Scientist: Our nanobody covers a patch of chorismate lyase from Moraxellaceae made up of a strand, its adjoining loop and an acidic helix near the C-terminus, with the N-terminal stretch alongside.

The target sequence is MQNQPMPPKIFSHLPNELHHTKLASWLVANGSLTAKIEQFSAQKLIVKPTFEGRQMLTLPEIKQLQLPMRPHSAWVRESLLFGKAGESAWIKARSVFGFHILSGKGRKLANLGQCPIGYVIFARPCAVLVNRHYQLTADGWQRQSVYRWYGKHLLISEIFLSDFVDKYLS

The starting nanobody, numbered sequentially rather than by an antibody scheme, is DVQLVESGGGLVQPGGSLRLSCAASESLRRIPNVAWYRQGPGEQRELVAVITRYGRARYADSVKGRFTISRDNAKNMVYLLMSNLRPEDTAVYYCNRSETSPWGQGTQVTVSS

Folding the sequences together gives this model.
Amino acid sequence: MQNQPMPPKIFSHLPNELHHTKLASWLVANGSLTAKIEQFSAQKLIVKPTFEGRQMLTLPEIKQLQLPMRPHSAWVRESLLFGKAGESAWIKARSVFGFHILSGKGRKLANLGQCPIGYVIFARPCAVLVNRHYQLTADGWQRQSVYRWYGKHLLISEIFLSDFVDKYLS
Amino acid sequence: DVQLVESGGGLVQPGGSLRLSCAASESLRRIPNVAWYRQGPGEQRELVAVITRYGRARYADSVKGRFTISRDNAKNMVYLLMSNLRPEDTAVYYCNRSETSPWGQGTQVTVSS
Repeated sequence: MQNQPMPPKIFSHLPNELHHTKLASWLVANGSLTAKIEQFSAQKLIVKPTFEGRQMLTLPEIKQLQLPMRPHSAWVRESLLFGKAGESAWIKARSVFGFHILSGKGRKLANLGQCPIGYVIFARPCAVLVNRHYQLTADGWQRQSVYRWYGKHLLISEIFLSDFVDKYLS
Repeated sequence: DVQLVESGGGLVQPGGSLRLSCAASESLRRIPNVAWYRQGPGEQRELVAVITRYGRARYADSVKGRFTISRDNAKNMVYLLMSNLRPEDTAVYYCNRSETSPWGQGTQVTVSS
């Protein structure tokens, strides 16, 4: 008997409506999205950074990272990812790192420039997926992945943009 | 600077239907996605439905099978047809192109007997 309100916004498992789609295999894929895009498109990924710096975390990000429920700031990088030259962006990405990872072995993440983050965190040592959630947004389906890297957690949110999905993965 | 203006809200009985309209100030063809959101009393704003430039619709689980989003690019209109309305659907409804774009005034939907 399911009479209580359904949690409407965030899924810990891939929603049933997506199971028959090509998008499903992308949302659940392990490892580097950069590598998957480049293999699919046969072109190098083009990264356009749109923001990088200190930012206050959103409440969902605090919950996903399992941080105490109080204000937190972190280093945030936002980018558009282009799988093919001349097309609109395929992915809108947001990466969130604690400052302590940036002061040590992970400090390269603060100076990525146009380098895809996947080239760094899936090299050696390779980041390990801890948890993933899915959410429908106005821009498309989002996966939010928590990775452990150098013993610390980072959050990568990737929206699979509608033009990409409708053209190639529907 | 495309502005999106909501209209069509009102008071309706449970089980009833209502159609919301979202009018774009300029060509809707330049807007890849348009979404309806809602915010109930004391709640955070939540996504309800989205329609892409290719006409594909996606819905929140709470409204699947009851709401229909549609898009008329020639008239610069997006619609949300709400059927089998429940008291839980009571909210201010907004249309917008993203959560980071400026919000309009919204249109109130009240589902009450």

Colleague: All the structures and binding effects here are computed, not measured.

Scientist: The first trial makes Arg53Lys and Arg56Gln in the binder's CDR2. What do those arginines touch?

Colleague: Arg53 forms a salt bridge with the target's Asp163. Arg56 forms one with Asp166, hydrogen-bonds to Ser170 and packs against both. The pair is predicted to destabilize the complex severely, and no reliable pose emerges. Lysine keeps its charge while glutamine does not, but the two effects cannot be separated. The starting design remains the current lead.

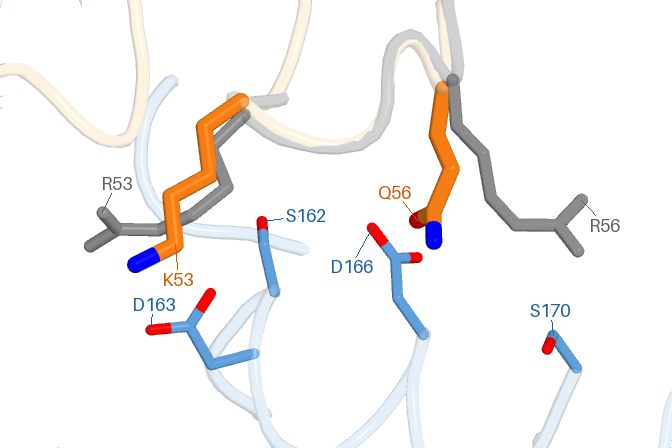
Arg53Lys and Arg56Gln are overlaid on the earlier pose near Asp163 and Asp166, with old side chains gray, new ones orange and target residues blue. Throughout, dashed lines are the polar contacts of just the one model drawn; the text follows the consensus of the predictions, so the two can differ.

Scientist: What about Asn33Phe with Ser98Trp?

Colleague: The binder's Asn33, in CDR1, hydrogen-bonds to the target's Ser162 and the backbone of Ala138. Ser98, in CDR3, has no lasting contact. This combination is computed to be highly unfavorable and has no dependable binding mode. Lost hydrogen bonds or the bulk of either ring could be responsible.

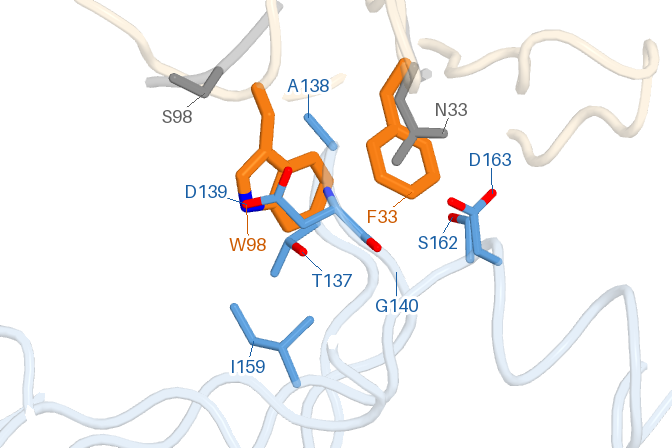
Asn33Phe and Ser98Trp are overlaid on the earlier pose near the target's Ala138, Asp139 and Ser162.

Scientist: And Asn33Leu alone?

Colleague: It replaces the same link between the target's loop and helix. Binding is predicted to weaken sharply, with the placement uncertain. Leucine is close to asparagine in size but has no amide, which suggests that the hydrogen bonds matter.

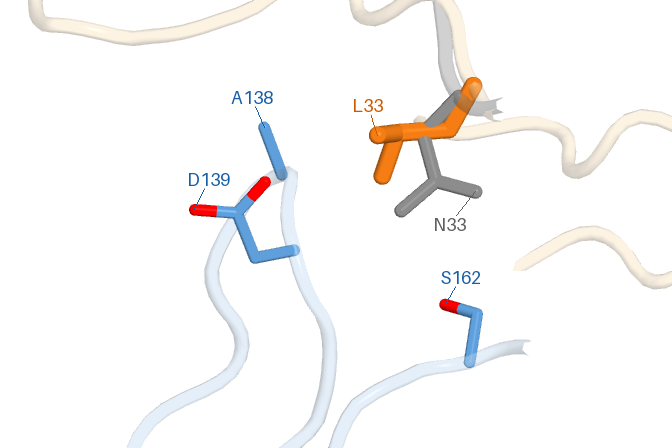
Asn33Leu is overlaid on the earlier pose beside the target's Ala138, Asp139 and Ser162.

Scientist: How does Arg56Leu fare?

Colleague: This takes out the arginine that reaches the target's Asp166 and Ser170. It is predicted to destabilize the complex greatly, and no convincing pose remains. Leucine offers packing but neither charge nor hydrogen bonding, probably a poor match for an acidic helix.

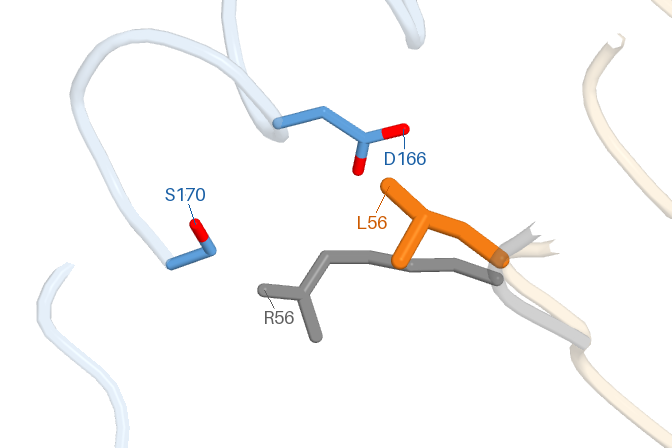
Arg56Leu is overlaid on the earlier pose beside the target's Asp166 and Ser170.

Scientist: What does Ala35Pro do in CDR1?

Colleague: The binder's Ala35 only grazes the target's Ala138. Predicted binding is essentially unchanged, so the current lead stays. Proline does pack against Ala138, but that extra contact brings no evident benefit.

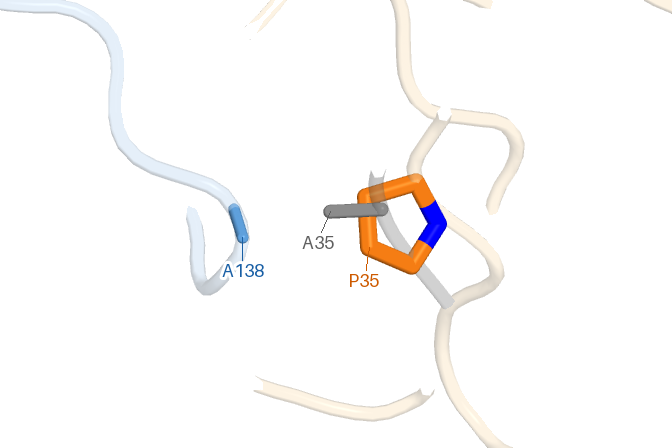
Ala35Pro is shown beside the target's Ala138.

Scientist: And Asn33Tyr?

Colleague: Here a phenol replaces the amide that bonds to the target's Ala138 and Ser162. The computed effect is strongly unfavorable, with no trustworthy pose. Tyrosine can hydrogen-bond, but its hydroxyl lies far out on a rigid ring, so reach and shape probably matter too.

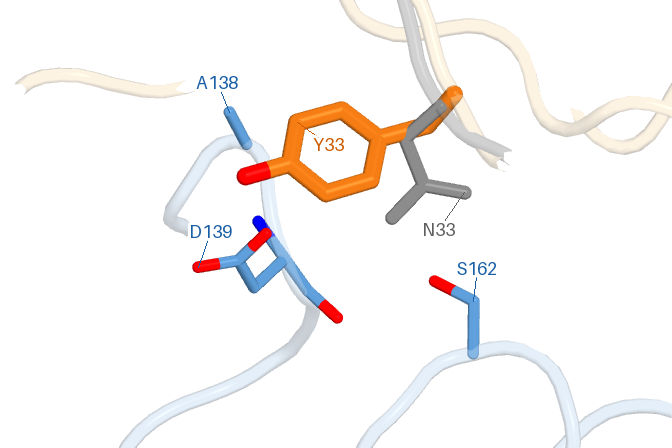
Asn33Tyr is overlaid on the earlier pose near the target's Ala138, Asp139 and Ser162.

Scientist: Suppose Asn33Leu comes with Arg97Tyr.

Colleague: Asn33 makes its two hydrogen bonds, while Arg97 in CDR3 just brushes the target's Ala138 and Asp139. Together the substitutions are predicted to weaken binding drastically, leaving the pose unresolved. Leucine alone does that too, so we learn only that Tyr97 does not rescue it.

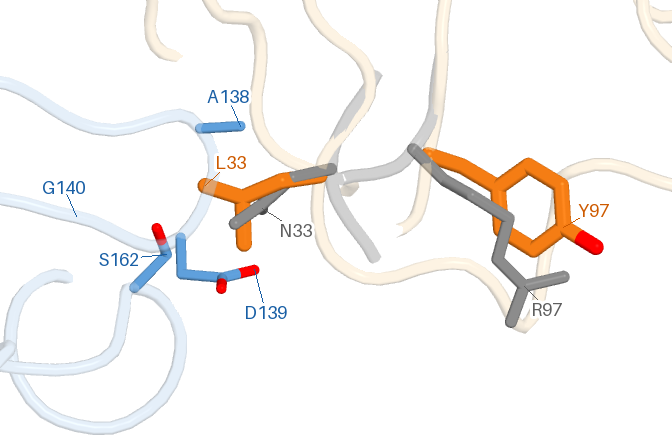
Asn33Leu and Arg97Tyr are overlaid on the earlier pose near the target's Ala138, Asp139 and Ser162.

Scientist: What happens with Thr52Ser and Tyr54Lys in CDR2?

Colleague: Thr52 packs against the target's Ser162 and hydrogen-bonds to Asp166, and Tyr54 lies against Asp163 and Asp166. The pair is predicted to stabilize the complex, so this becomes the current lead. Ser52 keeps the hydrogen bond, and Lys54 packs against Asp166. The pose shifts, bringing the binder's Asn33 against Ala138 and its framework residues Gln44 and Arg45 against the target's Met6 and Pro5, respectively. A smaller residue may let the loop settle, and a positive charge should suit the acidic helix, but neither substitution is tested alone.

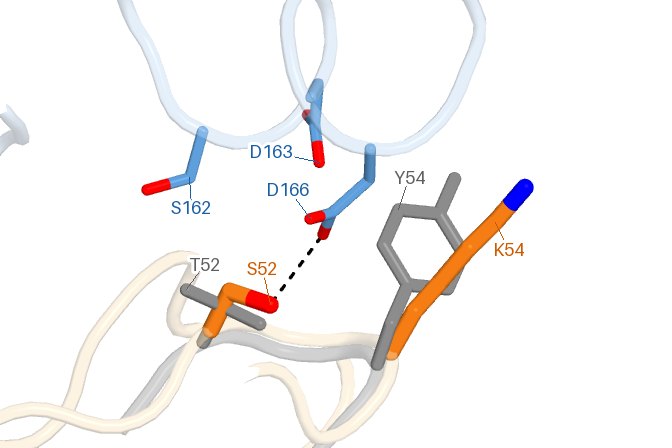
Thr52Ser and Tyr54Lys are shown with the target's Ser162, Asp163 and Asp166.

Scientist: On that design, what does Asn33Gly do?

Colleague: Asn33 now rests against the target's Ala138 and hydrogen-bonds to Ser162. Removing its side chain is computed to be very unfavorable, and the binder cannot be placed reliably. Glycine adds no bulk, so crowding alone is unlikely to explain this position's sensitivity.

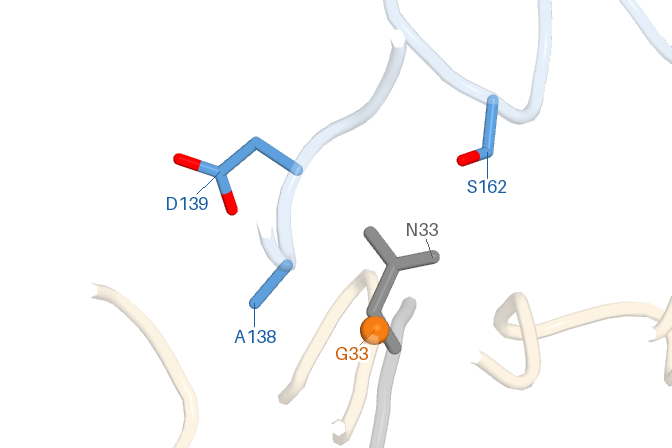
Asn33Gly is shown with the target's Ala138, Asp139 and Ser162.

Scientist: How about Ser52Thr with Arg56Asp?

Colleague: Ser52 hydrogen-bonds to the target's Asp166, while Arg56 forms a salt bridge with it and packs against Val165. A large destabilization is predicted, without a credible pose. Aspartate would put a negative charge beside Asp166, so repulsion is a plausible cause, though the threonine may contribute.

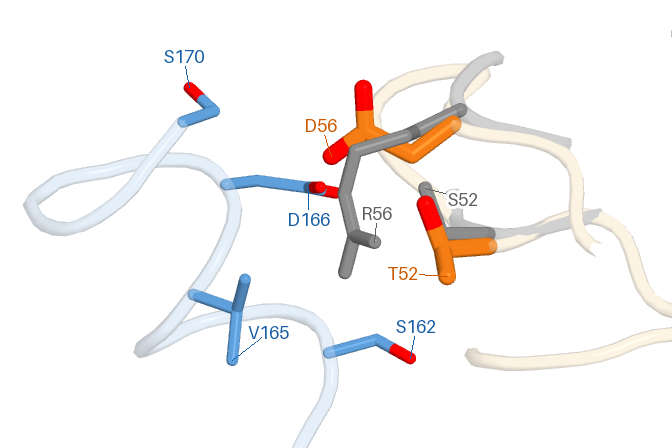
Ser52Thr and Arg56Asp are overlaid on the earlier pose near the target's Ser162, Val165 and Asp166.

Scientist: What about Arg29Ser and Ala35Val, both in CDR1?

Colleague: Arg29 has no persistent target contact, and Ala35 skims the target's Ala138. These are predicted to strengthen binding, and both pass into the current lead. Val35 packs against Ala138, while the binder's Asn33 and Val50 stop doing so, and Ser29 makes no steady contact. Valine may fill the space better, but proline also packs there without a gain, so the contacts do not fully explain the result.

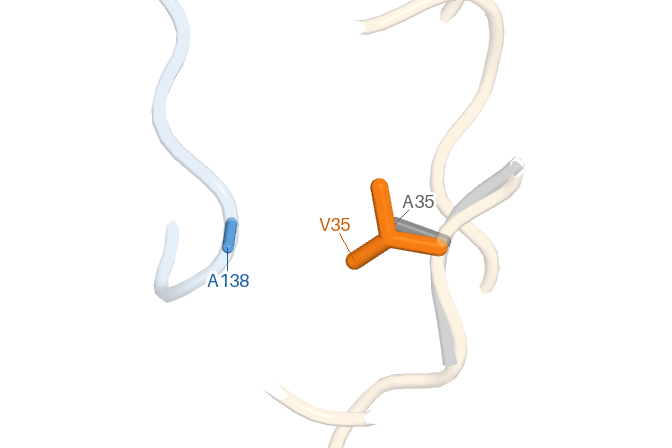
Ala35Val is shown beside the target's Ala138.

Scientist: And Asn33Gln with Ser52Val?

Colleague: In the current lead, Asn33 hydrogen-bonds to the target's Ser162 and Ala138 backbone, and Ser52 to Asp166. The complex is predicted to be far less stable. Gln33 hardly reaches Ala138, and Val52 has no stable contact. The pose moves: the binder's Val35 leaves Ala138, Arg45 loses a backbone hydrogen bond to the target's Met6, and Gln44 slides from Met6 to Pro8 and Lys9. Glutamine's amide may sit too far out, and valine has no hydroxyl, so either could be to blame.

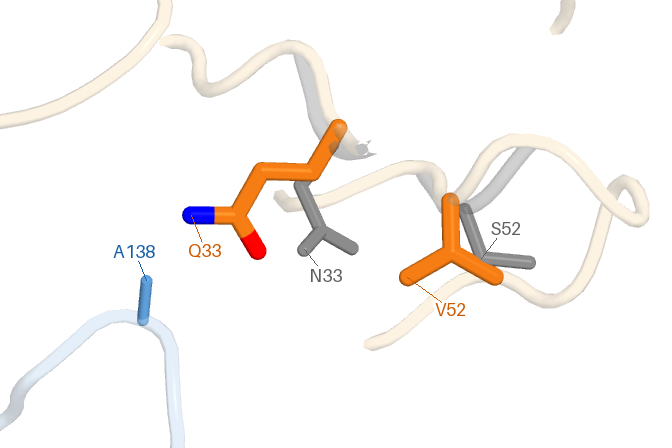
Asn33Gln and Ser52Val are shown near the target's Ala138, with the old binder laid onto the new pose.

Scientist: What if Val35Ala and Ser52Thr restore two starting residues?

Colleague: Val35 packs against the target's Ala138, and Ser52 bonds to Asp166. The double reversal is computed to be unfavorable, so the current lead stands. Ala35 still meets Ala138, and Thr52 keeps the hydrogen bond while touching Ser162. The binder's Asn33 and Val50 gain contacts, but Arg56 loses its packing on Val165 and Arg58 its hydrogen bond to Ser162. Threonine's extra methyl may disturb these neighbors, though the loss of valine could matter as well.

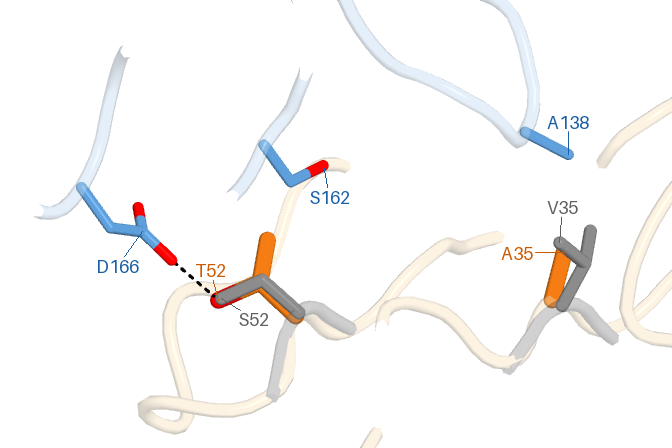
Val35Ala and Ser52Thr are shown with the target's Ala138, Ser162 and Asp166.

Scientist: How does Arg58Met in CDR2 turn out?

Colleague: Arg58 lies against the target's Leu136 and hydrogen-bonds to Ser162. Methionine is predicted to strengthen binding greatly, giving a new current lead. It packs against both Leu136 and Trp141, and a flexible, uncharged side chain probably suits that hydrophobic patch better than arginine does. The binder's Val50 also meets Leu136, Asn33 gains a hydrogen bond to the Asp139 backbone, and the Lys54 backbone bonds to Asp166, although Trp103 loses contact with the target's Pro5.

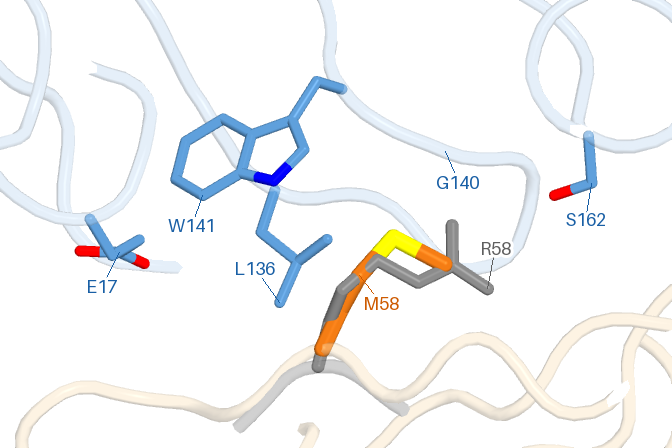
Arg58Met is shown with the target's Leu136, Trp141 and Ser162.

Scientist: What do Val50Ser and Arg56Asn do in the same loop?

Colleague: Val50 packs against the target's Leu136. Arg56 hydrogen-bonds to Ser162, rests on Val165 and forms its salt bridge with Asp166. Much weaker binding is predicted. Ser50 holds no steady contact, and Asn56 has only a hydrogen bond to Asp166. The binder's Asn33 loses both bonds to the target's backbone, and Lys54 its backbone bond to Asp166. Giving up hydrophobic packing and a charge pair together probably loosens the wider interface.

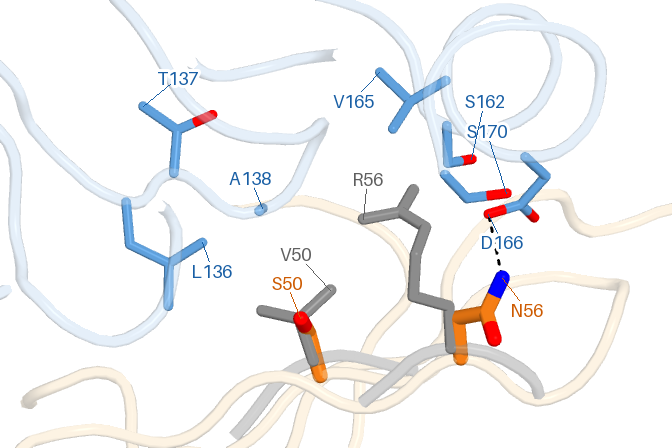
Val50Ser and Arg56Asn are shown with the target's Leu136, Ser162, Val165 and Asp166.

Scientist: And Ser52Thr with Lys54Tyr?

Colleague: Ser52 and the Lys54 backbone both hydrogen-bond to the target's Asp166, and Lys54 also packs against it. Returning to the starting residues is predicted to destabilize the complex. Thr52 keeps the bond and packs against Ser162 and Asp166, whereas Tyr54 keeps only the packing. Arg56 gains packing on Asp166 but loses its bond to Ser162. Serine with lysine again seems the better fit to this helix, although their shares remain unknown.

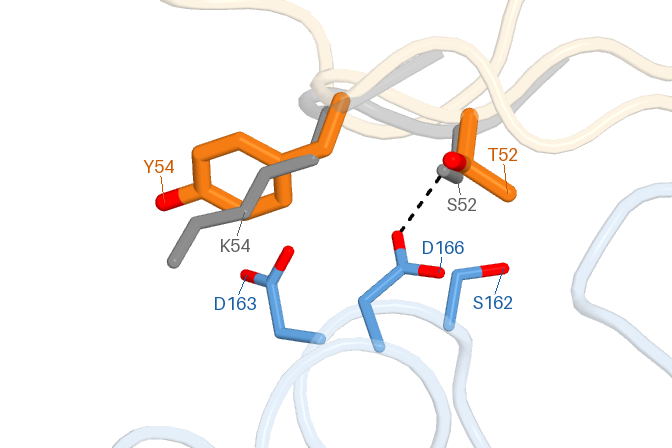
Ser52Thr and Lys54Tyr are shown with the target's Ser162, Asp163 and Asp166.

Scientist: Which design comes out best overall?

Colleague: The one carrying Arg29Ser, Ala35Val, Thr52Ser, Tyr54Lys and Arg58Met. It is predicted to bind much more strongly than the start, and its modelled interface is confident.

Its sequence is DVQLVESGGGLVQPGGSLRLSCAASESLSRIPNVVWYRQGPGEQRELVAVISRKGRAMYADSVKGRFTISRDNAKNMVYLLMSNLRPEDTAVYYCNRSETSPWGQGTQVTVSS

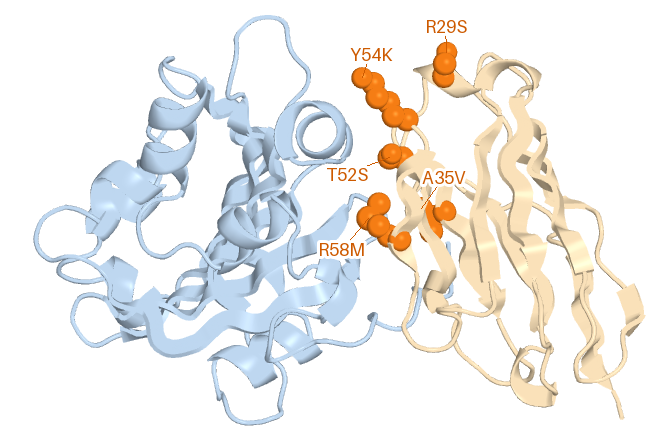
The final complex shows the target in pale blue and the binder in pale orange, with side chains that differ from the start as orange spheres.

Scientist: So what does this target want from a binder?

Colleague: The predictions favor a short amide, Asn33, linking the target's Ser162 to the backbone of Ala138 and Asp139. Facing the acidic helix, they favor Arg56 paired with Asp166, and the small hydroxyl of Ser52 together with Lys54, while Arg53 keeps its salt bridge to Asp163. Along the strand and loop they favor nonpolar side chains, most clearly Met58 against Leu136 and Trp141, with Leu47, Val50 and Val35 nearby, though the evidence for the valines comes from paired substitutions. The framework adds contacts with the target's N-terminal region that no substitution tests directly.

The predictions argue against aromatic, aliphatic or absent side chains at binder position 33, against losing the long, positive side chain at 56, and against a charged arginine at 58, where the target offers a hydrophobic patch.